# Substitutions in a minibinder against a Bradyrhizobium ArsR family regulator

The target is an ArsR family transcriptional regulator from Bradyrhizobium.

Target sequence: METERPLETIRQDIGRHEKRKPLFNQYHRQMLDPLRDRDWVSSSKLPDHPGTTLALLRNGWMERRSTGEGVEYRMTEAGLTELSRPR

Starting minibinder sequence: KKFAKAFLGKLSKKLKKKVLDFVDYIEENEGDMSEEEIEEQLDLFLEITPDLKKYKPEIEAFIKSVYSA

Folding the sequences together gives this model.
Amino acid sequence: METERPLETIRQDIGRHEKRKPLFNQYHRQMLDPLRDRDWVSSSKLPDHPGTTLALLRNGWMERRSTGEGVEYRMTEAGLTELSRPR
Amino acid sequence: KKFAKAFLGKLSKKLKKKVLDFVDYIEENEGDMSEEEIEEQLDLFLEITPDLKKYKPEIEAFIKSVYSA
């Protein structure tokens, strides 16, 4: 009862919480919509939401690069896949 | 802790919200992050939000009160 690892991967037991899959939500969509062309876009042209930015980067849906003028972001193929799913 | 509350009072409402959003992000992922990864995320957060760089020690202390090390 409890003594097992919190994230035991027994399919039946954790089917409801199995796959702590990142939840792709409306805030992720708002940030990725301007990135649909898959081009690098200045951070100044995107919503100013650091937590969302970090989540997108960590989940592999967005990537970041530094330039001489600042930071740019681009949506990854995985991000486009998530953005393309039916709502 | 008491330390976290004091420094939040020094921040504008906009910056305070960004710190709280970042801490929420860390809490949501704490089970999947090593201490080393959390530190990397903090550094990235500060690059994204440069006005908060001078508060790195305070934000670090806030995070430590949240994650089990």
């Amino acid at each position: 009862m409890e003594t097992e690892r919190p994230l035991e991967t027994i399919r039946q037991d954790i089917g409801r919480h199995e796959k702590r899959k990142p939840l792709f939500n409306q805030y992720h969509r708002q940030m990725l919509d301007p990135l649909r062309d898959r081009d690098w876009v200045s951070s100044s042209k995107l919503p100013d939401h650091p937590g969302t930015t970090l989540a997108l980067l960590r989940n592999g849906w967005m990537e970041r690069r530094s330039t001489g003028e600042g930071v740019e972001y681009r949506m990854t193929e995985a991000g486009l896949t998530e953005l393309s799913r039916p709502r | 802790k008491k330390f976290a509350k004091a420094f939040l009072g020094k921040l504008s409402k906009k910056l305070k919200k960004k710190v709280l959003d970042f801490v929420d992000y860390i809490e949501e992922n704490e089970g999947d992050m090593s201490e080393e990864e959390i530190e990397e995320q903090l550094d990235l957060f500060l690059e994204i939000t440069p006005d908060l760089k001078k508060y790195k020690p305070e934000i670090e202390a806030f995070i430590k009160s949240v994650y089990s090390a």

Every structure and binding outcome here comes from computation rather than measurement.

## 1. Positions 53 and 63

For K to R at binder position 53 with I to L at position 63, predicted binding is steady. Position 53 lies in a loop and position 63 in helix 4, and neither engages the target before or after substitution. Elsewhere, binder D21 gains a hydrogen bond to the backbone of target G51, while binder N29 stops packing against target R58. The starting design remains the running best.

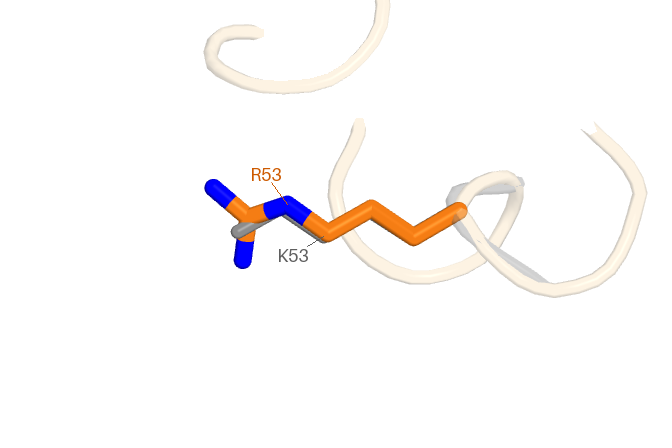
K to R at position 53, with the old side chain gray and the new one orange; target residues, blue in close-ups, are too distant to appear. These views use one predicted model apiece and draw its polar contacts as dashes; some don't hold up in repeat predictions, and the text doesn't count them.

## 2. Positions 21 and 25

After D to S at position 21 and Y to F at position 25, modelled binding is improved. Both sit in helix 2. Unlike D21 in the starting design, S21 hydrogen-bonds to the backbone of target G51. F25 gives up the tyrosine's hydrogen bond to the backbone of target L54, but still rests against L54 and A55 and now reaches R58. Either new contact could explain the gain. Both substitutions are carried forward.

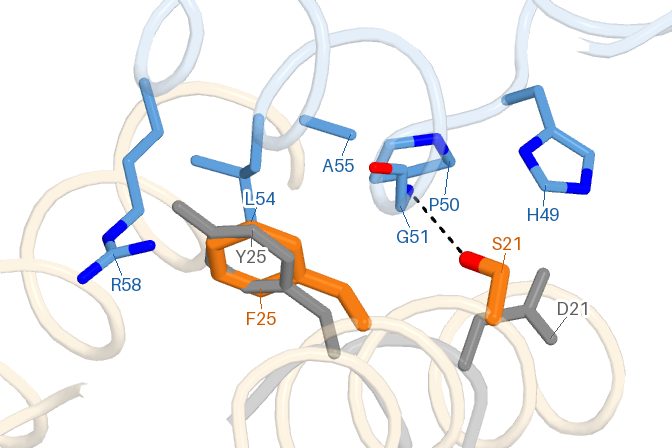
D to S at position 21 and Y to F at position 25, with target H49, P50, G51, L54, A55 and R58.

## 3. Position 1

With K to S at position 1, predicted binding goes up. Neither side chain at this terminal loop position makes a lasting contact with the target, so the contacts do not explain the gain. This candidate becomes the running best.

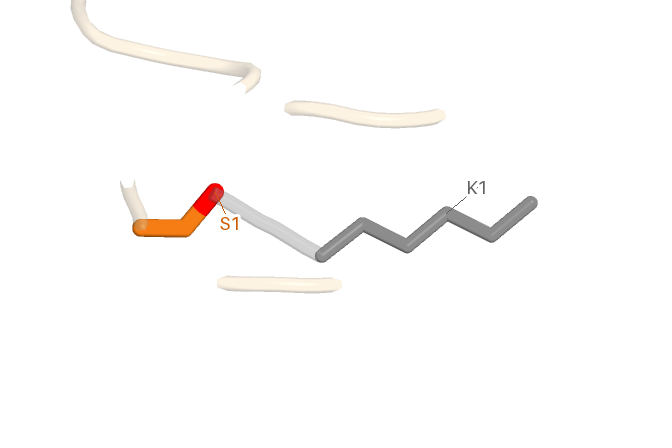
K to S at position 1, with the old binder overlaid on the new pose and no target residue nearby.

## 4. Positions 29 and 37

Relative to the running best, N to H at position 29 with E to R at position 37 greatly weakens the predicted association. In helix 2, H29 still lies against target R58 but lacks the asparagine's hydrogen bond. In helix 3, R37 loses the glutamate's salt bridge to that same arginine. The pose shifts, and binder F25 loses a contact with target G51. Repulsion between the arginines is a plausible cause, although the substitutions are not separated here. Neither is kept.

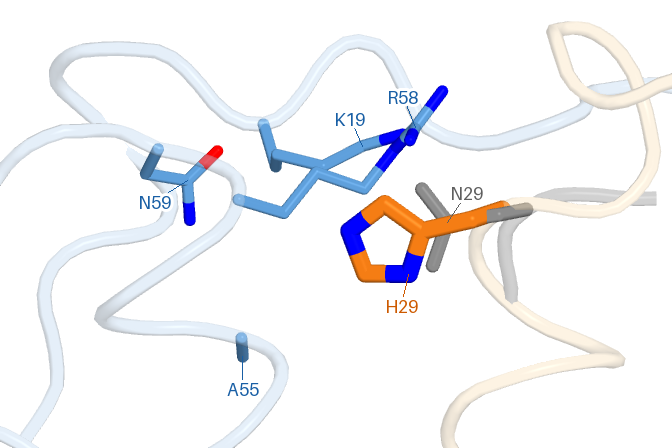
N to H at position 29, with target K19, A55, R58 and N59 and the old binder overlaid on the new pose.

## 5. Positions 23 and 31

Expected affinity for V to I at position 23 with G to D at position 31 is reduced. Neither position, in helix 2 and a loop respectively, holds a target contact in either design. However, target R58 loses its hydrogen bond with binder N29 and its salt bridge with binder E37. Replacing a flexible glycine may disturb the loop between them, though an effect of I23 cannot be excluded. The candidate is set aside.

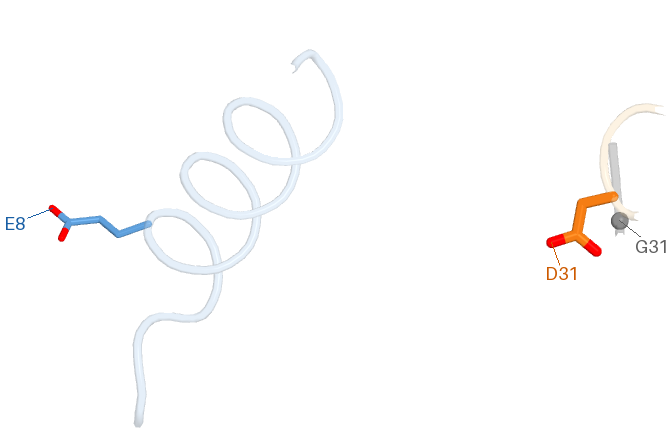
G to D at position 31, with target E8.

## 6. Position 44

Introducing L to I at position 44 is predicted to loosen the binder's grip. In helix 3, L44 nestles against target L54 and R64, whereas I44 reaches only L54. Isoleucine is also hydrophobic but branches closer to the backbone, which suggests that shape matters here. Leucine is retained.

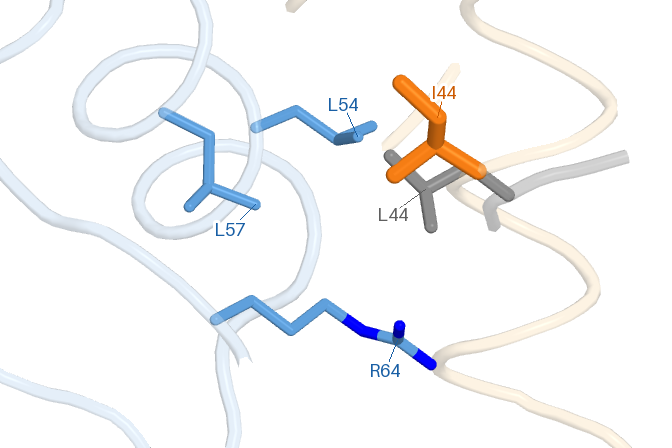
L to I at position 44, with target L54, L57 and R64.

## 7. Position 51

For D to E at position 51, computed binding is about the same. This binder loop residue keeps its negative charge and grows by a methylene group, with no persistent target contact in either form. The running best stands.

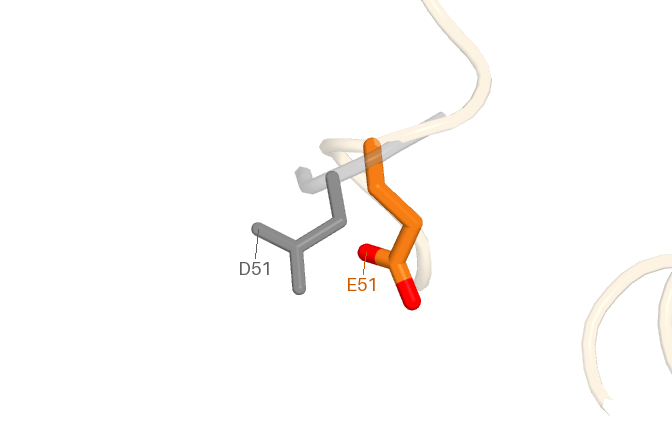
D to E at position 51, with no target residue close enough to show.

## 8. Positions 25 and 37

After F to L at position 25 and E to F at position 37, predicted binding is sharply reduced. In the running best, F25 covers target G51, L54, A55 and R58, and binder E37 pairs with R58. The candidate cannot be placed reliably on the target, so its contacts are unknown. Losing the broad ring, the negative charge or both could be responsible. Neither substitution is kept.

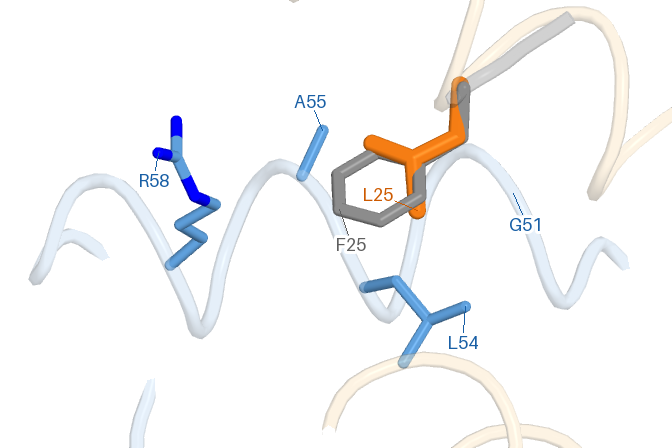
F to L at position 25, with target G51, L54, A55 and R58 and the candidate overlaid on the earlier pose.

## 9. Positions 30 and 37

With E to T at position 30 and E to R at position 37, modelled binding goes down steeply. Loop position 30 has no stable target contact as either residue, while R37 again forfeits the salt bridge to target R58. Both candidates carrying R37 fare much worse, pointing to the charge reversal as the likely cause, although it is not tested alone. The candidate is dropped.

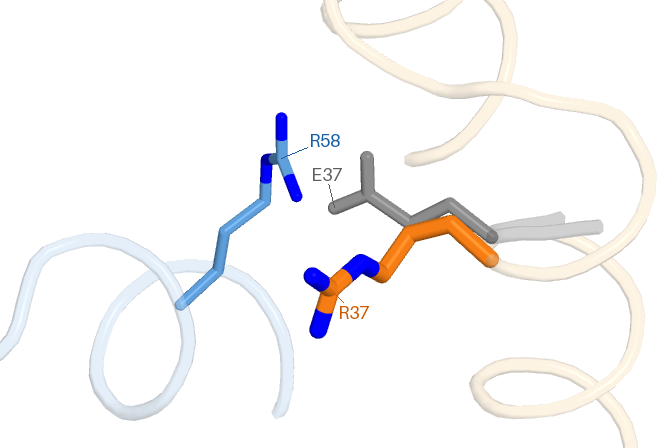
E to R at position 37, with target R58.

## 10. Position 30

Relative to the running best, E to G at position 30 does not appreciably alter the predicted association. Neither loop residue engages the target. Target R58 loses its hydrogen bonds with binder N29 and the backbone of binder D32, so these appear dispensable while the E37 salt bridge remains. E30 is retained.

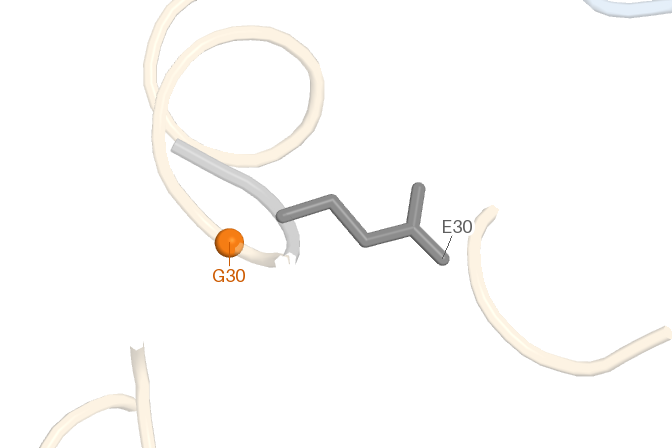
E to G at position 30, with the old binder overlaid on the new pose and no target residue nearby.

## 11. Positions 22 and 44

Expected affinity for F to L at position 22 with L to A at position 44 is severely compromised. F22 in helix 2 and L44 in helix 3 both press against target L54, and L44 also meets target R64. Their smaller replacements only graze L54. Poorer burial of this hydrophobic residue probably contributes, but the loss cannot be apportioned between the substitutions. Neither is carried forward.

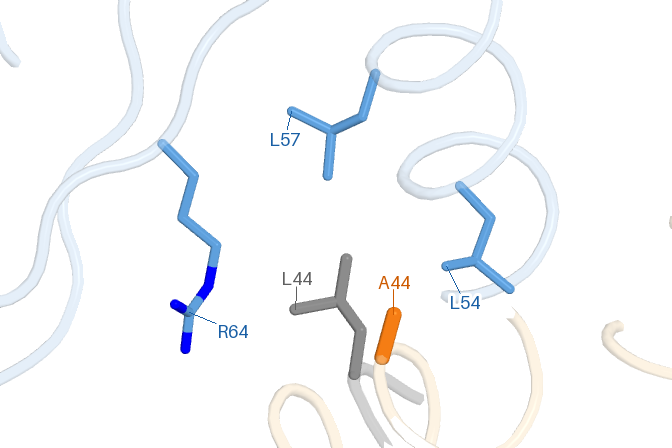
L to A at position 44, with target L54, L57 and R64.

## 12. Positions 18 and 20

Grafting K to R at position 18 and L to I at position 20 onto the running best leaves its modelled grip essentially unchanged. Both lie in helix 2. R18 preserves the lysine's salt bridge with target D48 and its packing against target P50, suggesting that either long, positive side chain serves. Position 20 stays out of the interface, and binder I48 loses contact with target T53. The running best stands.

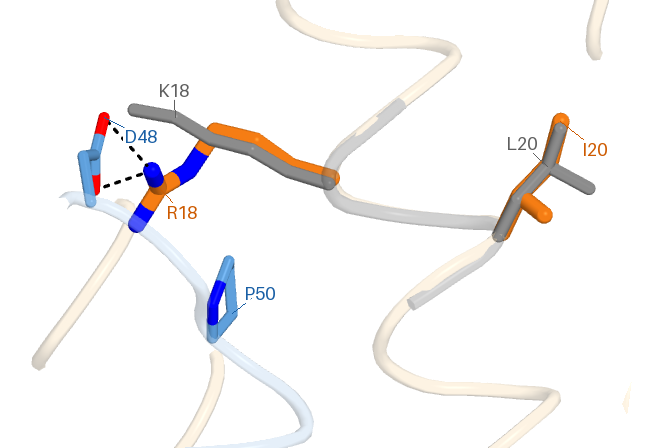
K to R at position 18 and L to I at position 20, with target D48 and P50.

## 13. Position 44

For L to Q at position 44, predicted binding is lower. Where leucine sits against target L54 and R64, glutamine merely brushes L54, L57 and R64, and the pose shifts. A polar amide seems poorly suited to this largely nonpolar patch. Together with the isoleucine and alanine candidates, this suggests that both the shape and the hydrophobicity of leucine count. L44 stays.

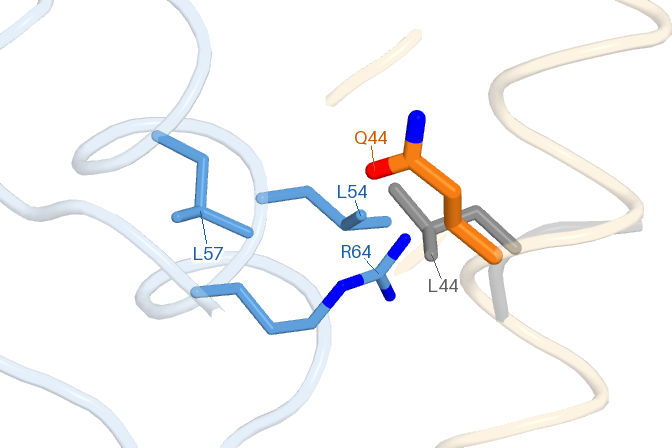
L to Q at position 44, with target L54, L57 and R64.

## 14. Position 32

After D to E at position 32, computed binding is roughly unchanged. This loop residue hydrogen-bonds to target R58 through its own backbone in both designs, which may explain why a longer side chain is tolerated. Binder F25 loses contact with target G51 at no evident cost. The substitution is not adopted.

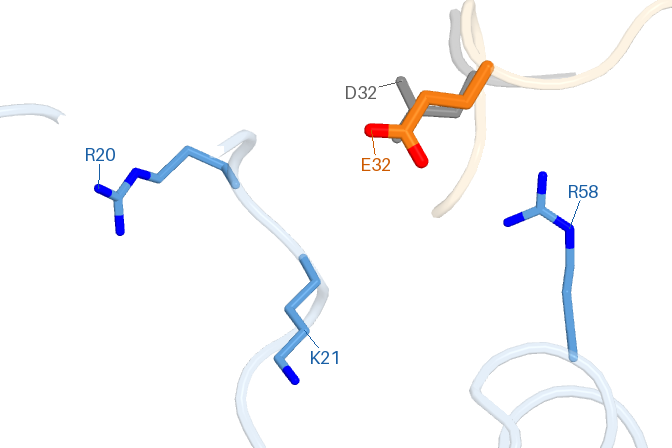
D to E at position 32, with target R20, K21 and R58.

## 15. Position 47

With E to K at position 47, predicted binding falls sharply. E47 in helix 3 forms a salt bridge with target R64, whereas K47 finds no stable partner. The pose shifts, separating binder L44 from target R64 and binder I48 from target T53. Replacing attraction with like-charge repulsion probably unsettles the neighboring packing. Glutamate is retained.

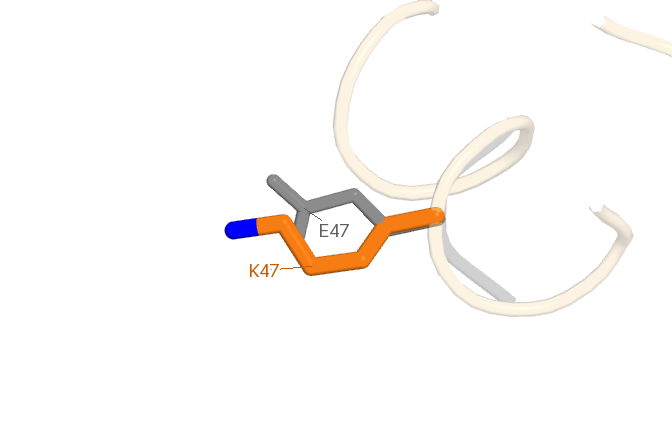
E to K at position 47, with the old binder overlaid on the new pose and no target residue close enough to show.

## 16. Position 37

Relative to the running best, E to Q at position 37 weakens the predicted association. Glutamine resembles glutamate in size but is neutral, and the salt bridge with target R58 disappears with nothing in its place. This single substitution suggests that the charge itself matters, consistent with the larger losses in candidates carrying arginine or phenylalanine here. E37 stays.

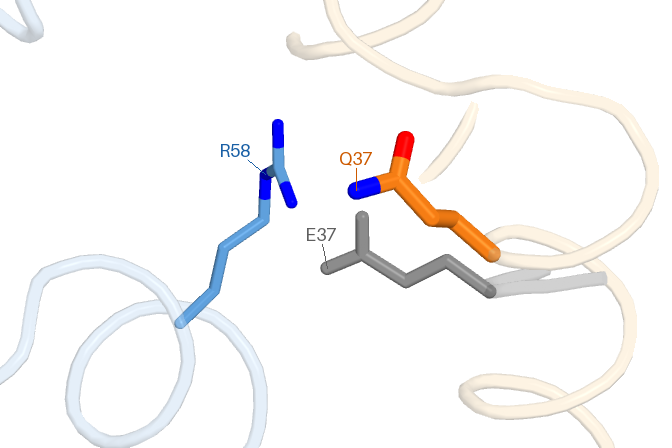
E to Q at position 37, with target R58.

## Final design and what the predictions favor

The overall best is candidate 3, which is predicted to bind far better than the starting design. It carries K to S at position 1, D to S at position 21 and Y to F at position 25.

Final sequence: SKFAKAFLGKLSKKLKKKVLSFVDFIEENEGDMSEEEIEEQLDLFLEITPDLKKYKPEIEAFIKSVYSA

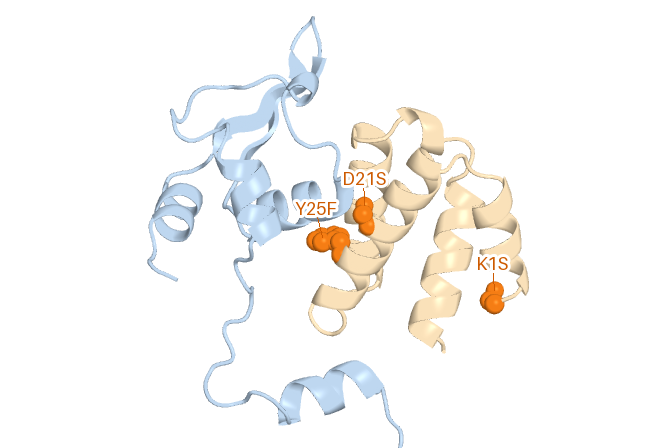
The final complex, with the target pale blue, the binder pale orange and side chains that differ from the start as orange spheres.

The predictions favor a hydrophobic cluster around target L54, supplied by binder F22, F25, L44, F45 and I48. Leucine fares best of the residues tried at position 44. F25 is favored together with a small hydrogen-bond donor, S21, facing the backbone of target G51, although their separate contributions are unknown. S1 also helps, for no reason visible in the contacts.

Around this cluster, the predictions favor complementary charges: binder E37 opposite target R58, binder E47 opposite target R64, and lysine or arginine at binder position 18 opposite target D48. The hydrogen bonds from binder N29 and D32 appear less important.

The predictions argue against neutralizing position 37, placing a positive charge at 37 or 47, and using isoleucine or glutamine at 44. Smaller side chains at 22, 25 and 44, and I23 with D31, are also disfavored, though that evidence comes only from paired substitutions.